The target is a YqgF/RNase H-like domain-containing protein from Rhododendron, possibly just one domain of it. Its site is mostly helical, with exposed hydrophobic side chains bordered by charged ones.

Target sequence: MKYVKPFNLFQDLMKTKPLERGRLLGLDVGDKYVGLAVSDANNKIASPLSVLLRKKTNIDLMAGDFQNLVSELSLKGFIIGYPFDRSRSSPDAVQVKLLIDDLCKTGRLEGVRYTFWDECFTSKNVELLLKPLNLHPVLAKTMIDKFAAVGILQGYLDYVNRTLVLKSAG

Starting minibinder, 68 residues: PSVEEYEREVAELEARAADLIARMKAAAKAGGPDAIEQIEYLLGEIVRTKVPTRLVKELAAEEKAKQQ

In silico complex, binder last:
């Protein structure tokens, strides 16, 4: 995987013909799990996808899980939540770095570009919204993880689509 | 945008968020075969509107107080 600046990733994506353009994956990286969201075909709307278990002791299987998603969903880029309001040594920032390093070591995701996006709607906000509903704990945890990923991806999509329009007008 | 236009947009966001939260809670209370799917749909709408954390806390606190 190769890092690209947030807007440059989207510009490169838009250079491809619309039918071949592909979709984007939003990642909410936790210690044990990765919450996932995916963009629609027009790269405007983020939707919840799933939650993946991190396979820290078998990074080839973990890369295989992501490789399957790339193939099945025609993914071109990963939008990875990063806690910019915290130090790079914070536990959350370390978990993001560890995931990226592990996936890059495998060499199995060479066609994928990635960037960072600030967490604008955190897992805590989703938890606060779900708390009064008294949902089953496993169901609530799954919703927290994947809808936190929706927040990350949607924030990115809103920014890059607005920025693309403004730059095209000027 | 003017200060007045900004204030109007914020009020519309808050009204929409409160409505979505109330509908999500009503779906959970009613239950039934579609409740989880409806909750996920409404939660997605709330998350995509980028509701401020302060408002989320206020609306959650109001809903808890009504249950008591």
């Amino acid at each position: 995987m190769k890092y690209v600046k947030p807007f440059n990733l989207f510009q490169d994506l838009m250079k491809t013909k619309p039918l071949e353009r592909g979709r984007l994956l939003g990642l909410d990286v936790g210690d044990k799990y990765v919450g996932l969201a995916v963009s629609d075909a027009n790269n405007k709307i983020a939707s919840p996808l799933s939650v993946l278990l991190r396979k820290k002791t078998n990074i080839d299987l973990m890369a295989g899980d992501f490789q399957n998603l790339v193939s099945e969903l025609s993914l071109k880029g990963f939008i990875i939540g990063y806690p910019f309001d915290r130090s790079r040594s914070s536990p959350d920032a370390v978990q993001v770095k560890l995931l990226i390093d592990d996936l890059c070591k495998t060499g199995r995701l060479e066609g994928v570009r990635y960037t960072f996006w600030d967490e604008c709607f955190t897992s805590k906000n989703v938890e606060l919204l779900l708390k009064p509903l008294n949902l089953h704990p496993v169901l609530a945890k799954t919703m927290i993880d994947k809808f936190a990923a929706v927040g990350i991806l949607q924030g990115y999509l809103d920014y890059v689509n607005r920025t693309l329009v403004l730059k095209s007008a000027g | 945008p003017s200060v007045e236009e900004y204030e109007r947009e914020v009020a519309e966001l808050e009204a929409r968020a409160a409505d979505l939260i109330a509908r999500m809670k009503a779906a959970a209370k009613a239950g039934g075969p579609d409740a989880i799917e409806q909750i996920e749909y409404l939660l997605g709408e709330i998350v995509r509107t980028k509701v401020p954390t302060r408002l989320v806390k206020e609306l959650a606190a109001e809903e808890k107080a009504k249950q008591q």

All structures and outcomes here were computed rather than measured, so real binding may differ.

In the starting model, the binder's first helix rested on target Leu129 and Leu133, while its second helix made most of the contacts. Each mutation below was made in the binder, on the best design so far, which I'll call the template.

The first design was Ile39Gln, at a second-helix position that lay against target Met143. With this mutation introduced, binding was predicted to weaken sharply. The binder could no longer be placed reliably, probably because a polar amide suited this greasy patch poorly.

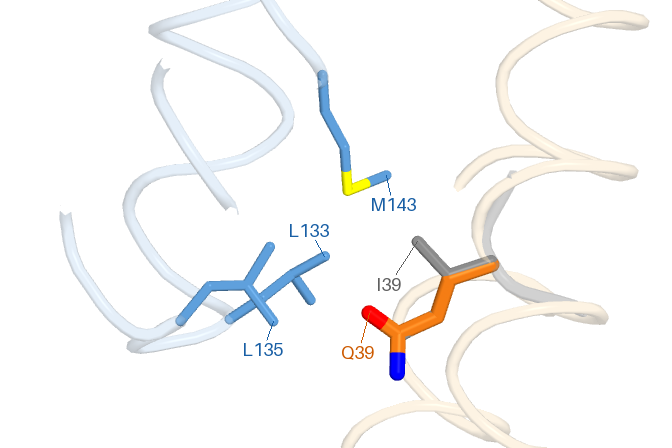
Ile39Gln, with the old side chain in gray, the new one in orange, and target Leu133, Leu135 and Met143 in blue. Dashes in these pictures mark polar contacts in a single prediction; a bond that most other predictions lack is treated as absent in the text.

Ile36Val trimmed a side chain one turn earlier that touched target Leu139. Set against the template, the variant was modelled as an equivalent binder. Valine still reached Leu139, so the extra carbon seemed dispensable.

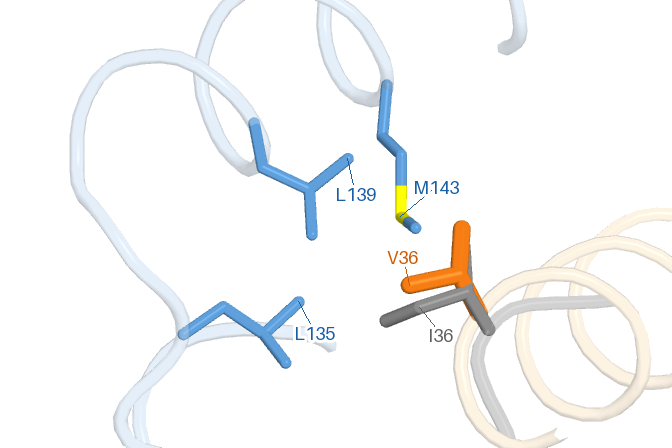
Ile36Val beside target Leu135, Leu139 and Met143.

Ile46Arg replaced a second-helix residue that leaned on target Leu129. The predicted effect was much weaker binding. No dependable pose emerged, and I suspect the long, charged side chain could not be accommodated against that leucine.

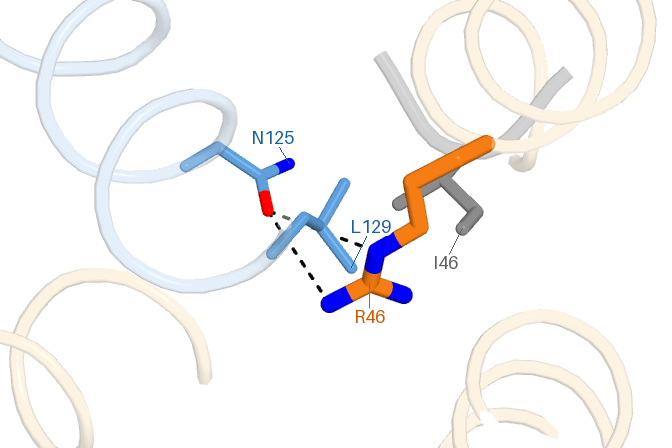
Ile46Arg beside target Asn125 and Leu129.

Glu40Leu changed a glutamate that lay across target Met143 and Phe147 and formed a salt bridge with target Lys146. My read of the prediction: probably a large loss in affinity. Leucine kept both hydrophobic contacts but had no link to Lys146, and binder Leu43 came off target Leu129. Losing the lysine's polar partner was a plausible cause.

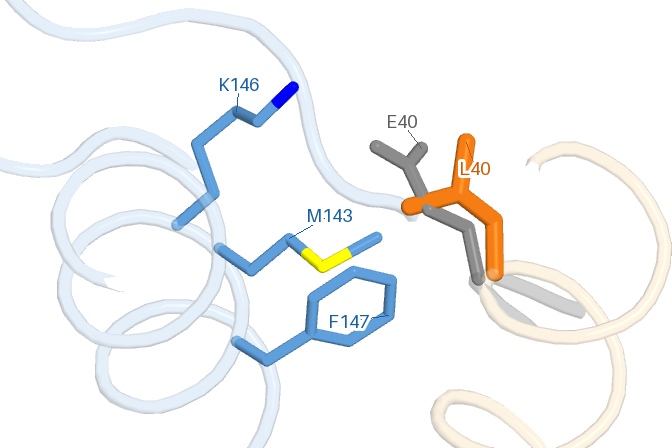
Glu40Leu with target Met143, Lys146 and Phe147.

Gln67Phe altered a residue near the binder's C-terminus that only grazed target Pro132. With phenylalanine there, binding was expected to stay about the same. The ring found no lasting partner, which likely explained the result, although binder Ile36 picked up target Met143.

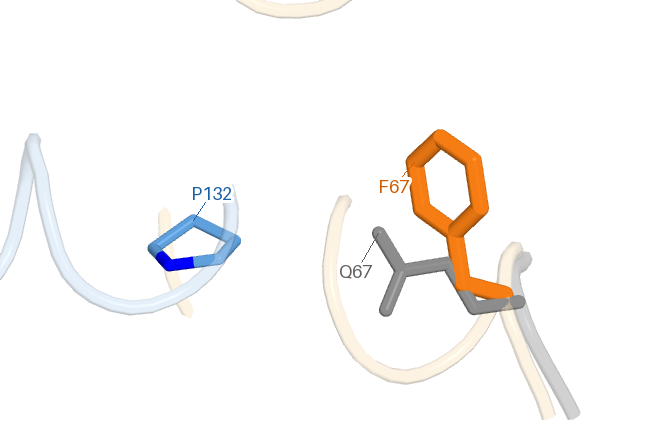
Gln67Phe near target Pro132.

Val47Pro fell in the middle of the second helix, where valine sat against target Phe121 and Val150. Compared with the template, this was a far weaker binder in the model. Its placement became uncertain, presumably because proline, lacking a backbone NH, disrupted the main binding helix.

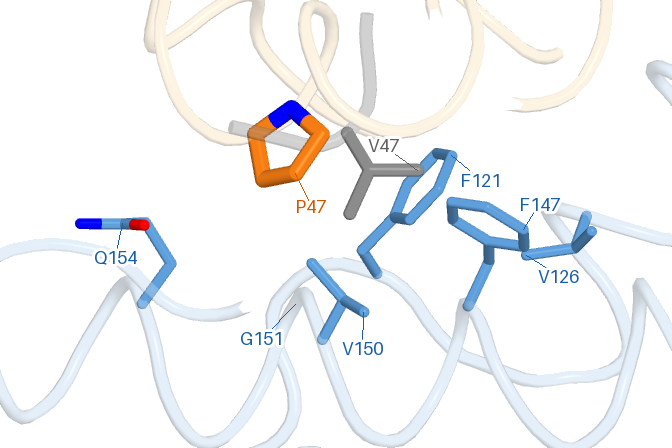
Val47Pro among target Phe121, Val126, Phe147 and Val150.

Glu5Asp shortened a first-helix residue that had no consistent contact with the target. The computed effect was stronger binding, and this design became the template. Asp5 made no steady contact either, but the pose shifted: binder Lys50 met target Phe121, and binder Val51 met target Phe121 and Gly151. Meanwhile Lys50 lost its salt bridge to target Asp158, and binder Thr53 left target Asn125. The new packing may have outweighed those losses, though the contacts did not explain why the binder moved.

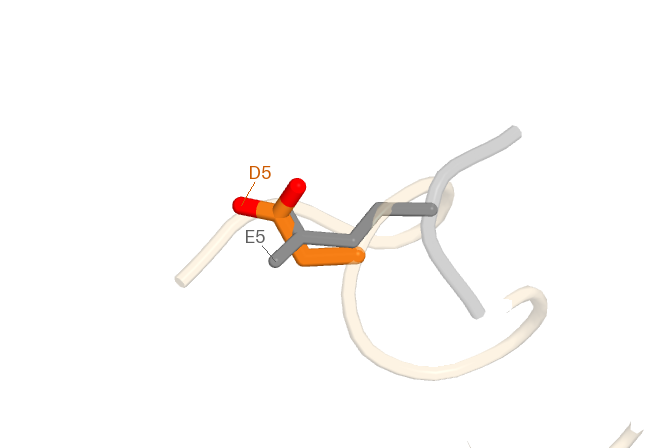
Glu5Asp, with no target residue close enough to draw.

Lys50Leu swapped the lysine now resting on target Phe121. Going by the model, there was probably no real difference in affinity. Leucine touched the same ring, suggesting that a stretch of hydrocarbon was enough here.

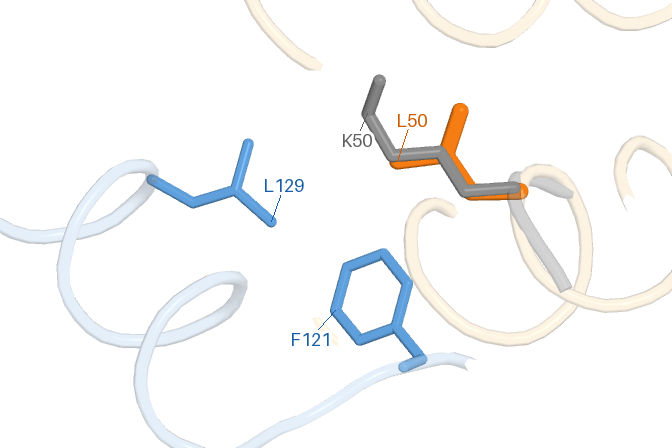
Lys50Leu with target Phe121 and Leu129.

Arg54Asn changed a second-helix residue that contacted Cys120 in a target loop. Once it was introduced, predicted binding weakened. Asparagine held no stable contact, binder Lys50 and Val51 lost their recently gained packing, and the earlier links to target Asp158 and Asn125 returned. Position 54 may therefore have helped hold the shifted pose.

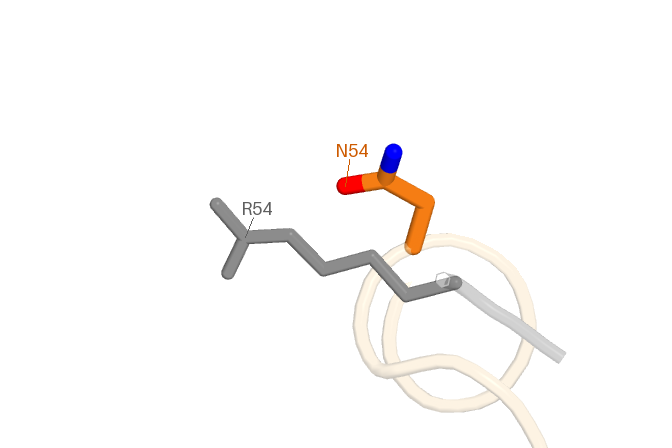
Arg54Asn, with the old binder laid onto the new pose and no target residue close enough to draw.

Arg54Ile replaced the same arginine next to target Cys120. Against the template, the variant was predicted to be a stronger binder, and it was carried forward alongside Glu5Asp. Isoleucine touched both Cys120 and Phe121 of the target. A branched hydrophobe probably fitted this loop better than flexible arginine, while asparagine offered too little nonpolar surface.

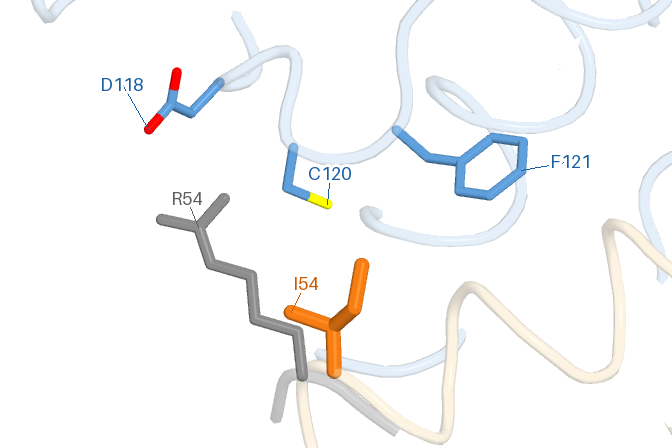
Arg54Ile with target Asp118, Cys120 and Phe121.

Leu59Phe enlarged a side chain late in the second helix that just brushed target Arg162. The expected effect was neither stronger nor weaker binding. The ring settled against Arg162, but this peripheral contact apparently added little.

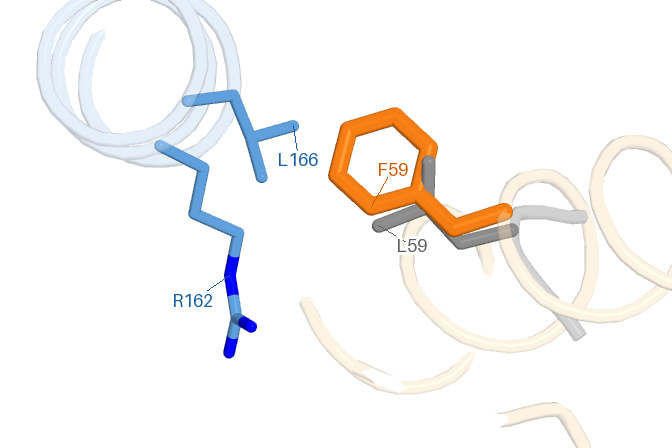
Leu59Phe near target Arg162 and Leu166.

Pro52Lys replaced a second-helix proline that scarcely reached target Asp158. My read of the model: probably a gain in affinity, and the mutation joined the template. Lysine lay against Asp158, while binder Leu55 lost contact with target Arg162. Removing proline may have regularized the helix, and a longer side chain could reach the target more fully.

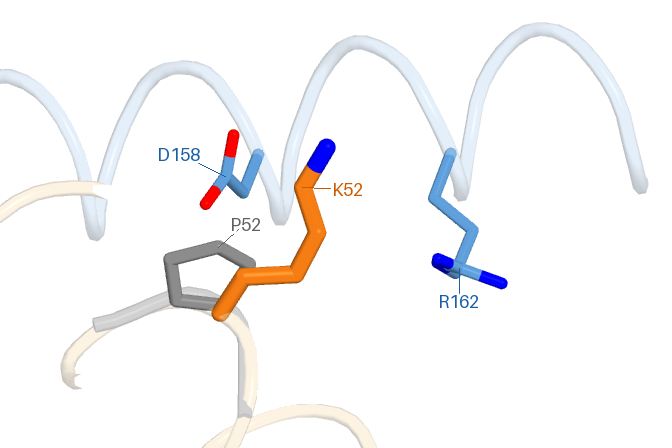
Pro52Lys with target Asp158 and Arg162.

Lys52Tyr exchanged that new lysine on target Asp158 for an aromatic residue. With tyrosine in place, modelled binding stayed about level. The Asp158 contact persisted. Binder Tyr6 gained a hydrogen bond to target Arg162 as binder Glu9 lost its salt bridge there, and binder Leu55 left target Tyr159. A positive charge at position 52 seemed unnecessary.

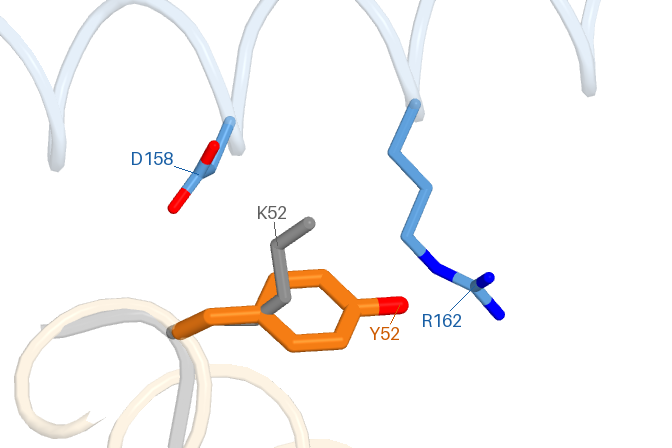
Lys52Tyr with target Asp158 and Arg162.

Ile39Val shortened the isoleucine lying on target Met143. Set beside the template, it was an equivalent binder by prediction. Valine preserved the contact, which, given the glutamine result, suggested that nonpolar character mattered more than exact size.

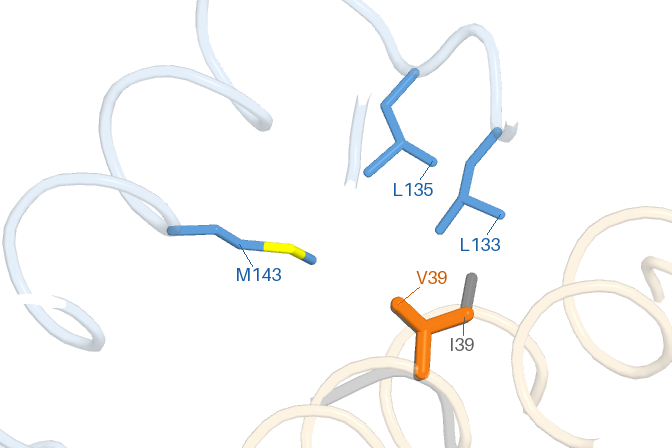
Ile39Val beside target Leu133, Leu135 and Met143.

Leu59Met changed the leucine at the fringe of target Arg162. The computed effect on binding was negligible. Methionine made fuller contact with the arginine, seemingly to as little benefit as phenylalanine.

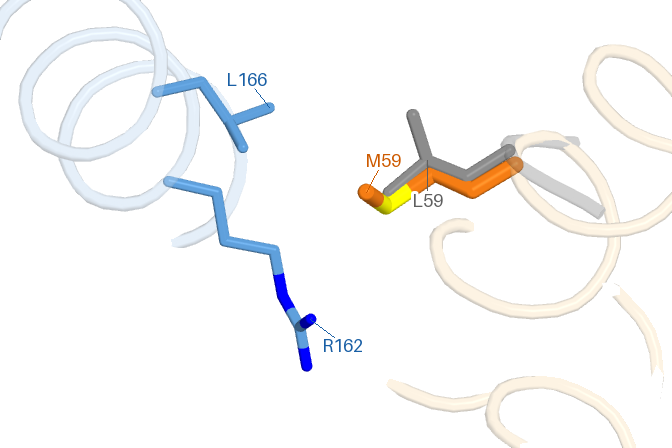
Leu59Met near target Arg162 and Leu166.

Lys52Arg put a different basic residue where lysine touched target Asp158. I read this prediction as probably no real change in affinity. Arginine formed a salt bridge with Asp158 but also approached target Arg162, so attraction and repulsion may have cancelled.

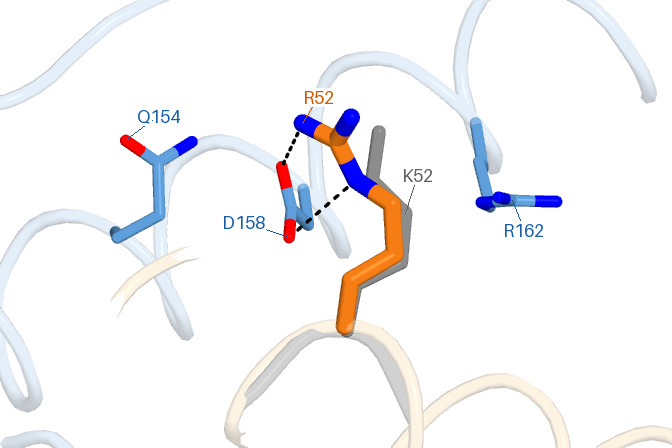
Lys52Arg with target Gln154, Asp158 and Arg162.

Leu59Thr placed a small polar residue where leucine skimmed target Arg162. With this substitution, binding was predicted to hold roughly steady. Threonine touched the arginine and hydrogen-bonded to it, but a bond at the interface edge probably gained little over one to water.

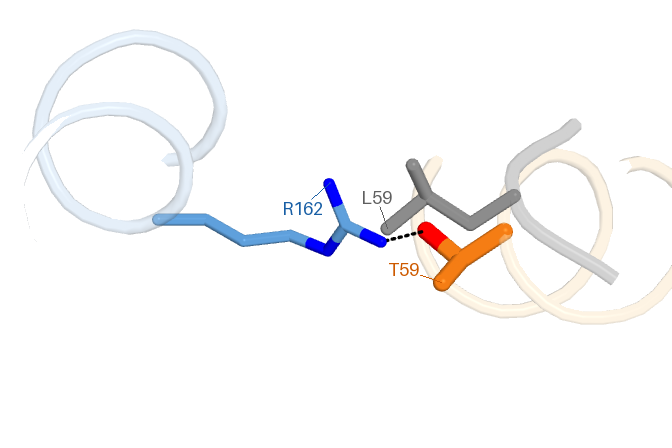
Leu59Thr near target Arg162.

Glu40Tyr replaced the glutamate that covered target Met143 and Phe147 and paired with target Lys146. Relative to the template, the variant was modelled as a comparable binder. Tyrosine kept both hydrophobic contacts, added target Pro48 and hydrogen-bonded to Lys146, while binder Val47 gained target Phe147. Unlike leucine, tried on an earlier template, it still offered the lysine a polar partner, which may be why it was tolerated.

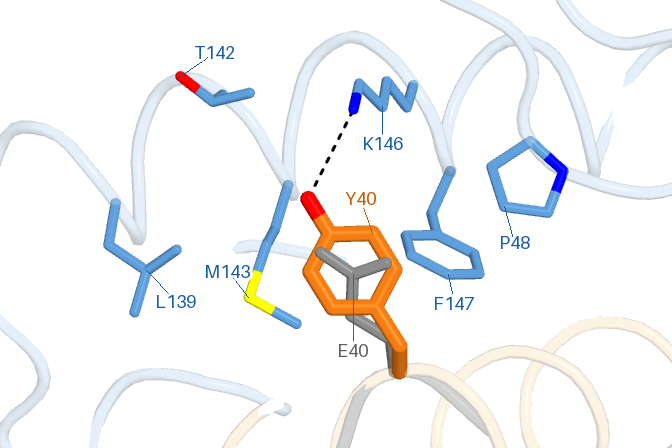
Glu40Tyr among target Pro48, Met143, Lys146 and Phe147.

Leu43Val shrank a central residue that contacted target Leu129, Leu130 and Phe147. The predicted effect was neither a gain nor a loss in binding, so the template stood. Valine traded Leu129 for target Met143, while binder Lys25 and Ile39 lost target Leu133 and Met143, respectively. The broad hydrophobic patch apparently allowed some repacking.

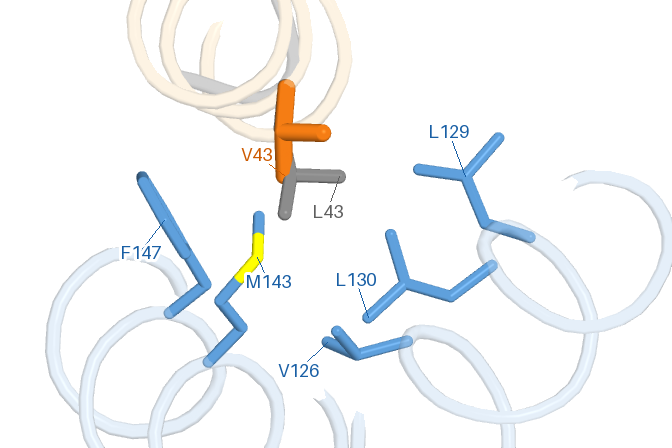
Leu43Val among target Leu129, Leu130, Met143 and Phe147.

The best design overall was Glu5Asp+Pro52Lys+Arg54Ile. It was predicted to bind far better than the starting design, with a confidently modelled interface.

Final sequence: PSVEDYEREVAELEARAADLIARMKAAAKAGGPDAIEQIEYLLGEIVRTKVKTILVKELAAEEKAKQQ

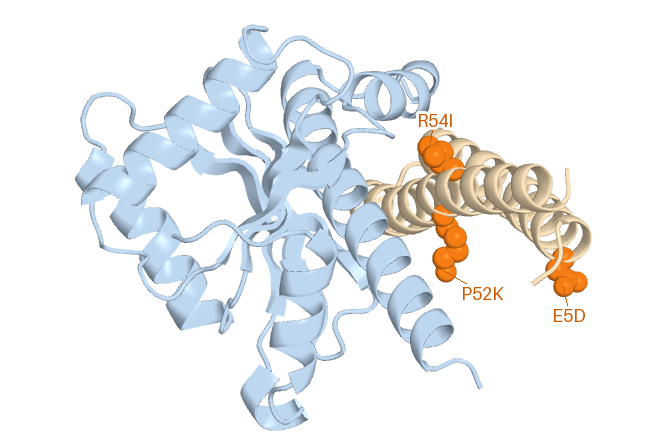
The final complex, with the target in pale blue, the binder in pale orange and the side chains that differ from the start as orange spheres.

For this target, the predictions favored an unbroken helix with a hydrophobic face. Binder positions 36, 39, 43, 46 and 47 covered target Leu139, Met143, Leu129, Leu130, Phe147, Phe121 and Val150, supported by first-helix positions 21, 24, 25 and 28 around target Leu129 and Leu133. Valine sufficed at 36, 39 or 43, each tried singly. Binder positions 50, 51 and 54 supplied nonpolar surface around target Phe121, with isoleucine the best residue tried at 54. Binder Arg48 hydrogen-bonded to the backbone of target Ala46 but was never varied.

At binder position 40, the models favored a side chain that could both pack and engage target Lys146, as glutamate and tyrosine did. Position 52 did similarly well with lysine, arginine or tyrosine reaching target Asp158, while 59 and 67 were indifferent to the changes tried. Aspartate was preferred at 5, for no reason evident from its contacts. The choices to avoid, by these predictions, were proline at 47 or 52, polar or charged residues at 39 and 46, a purely hydrophobic residue at 40, and a short polar one at 54.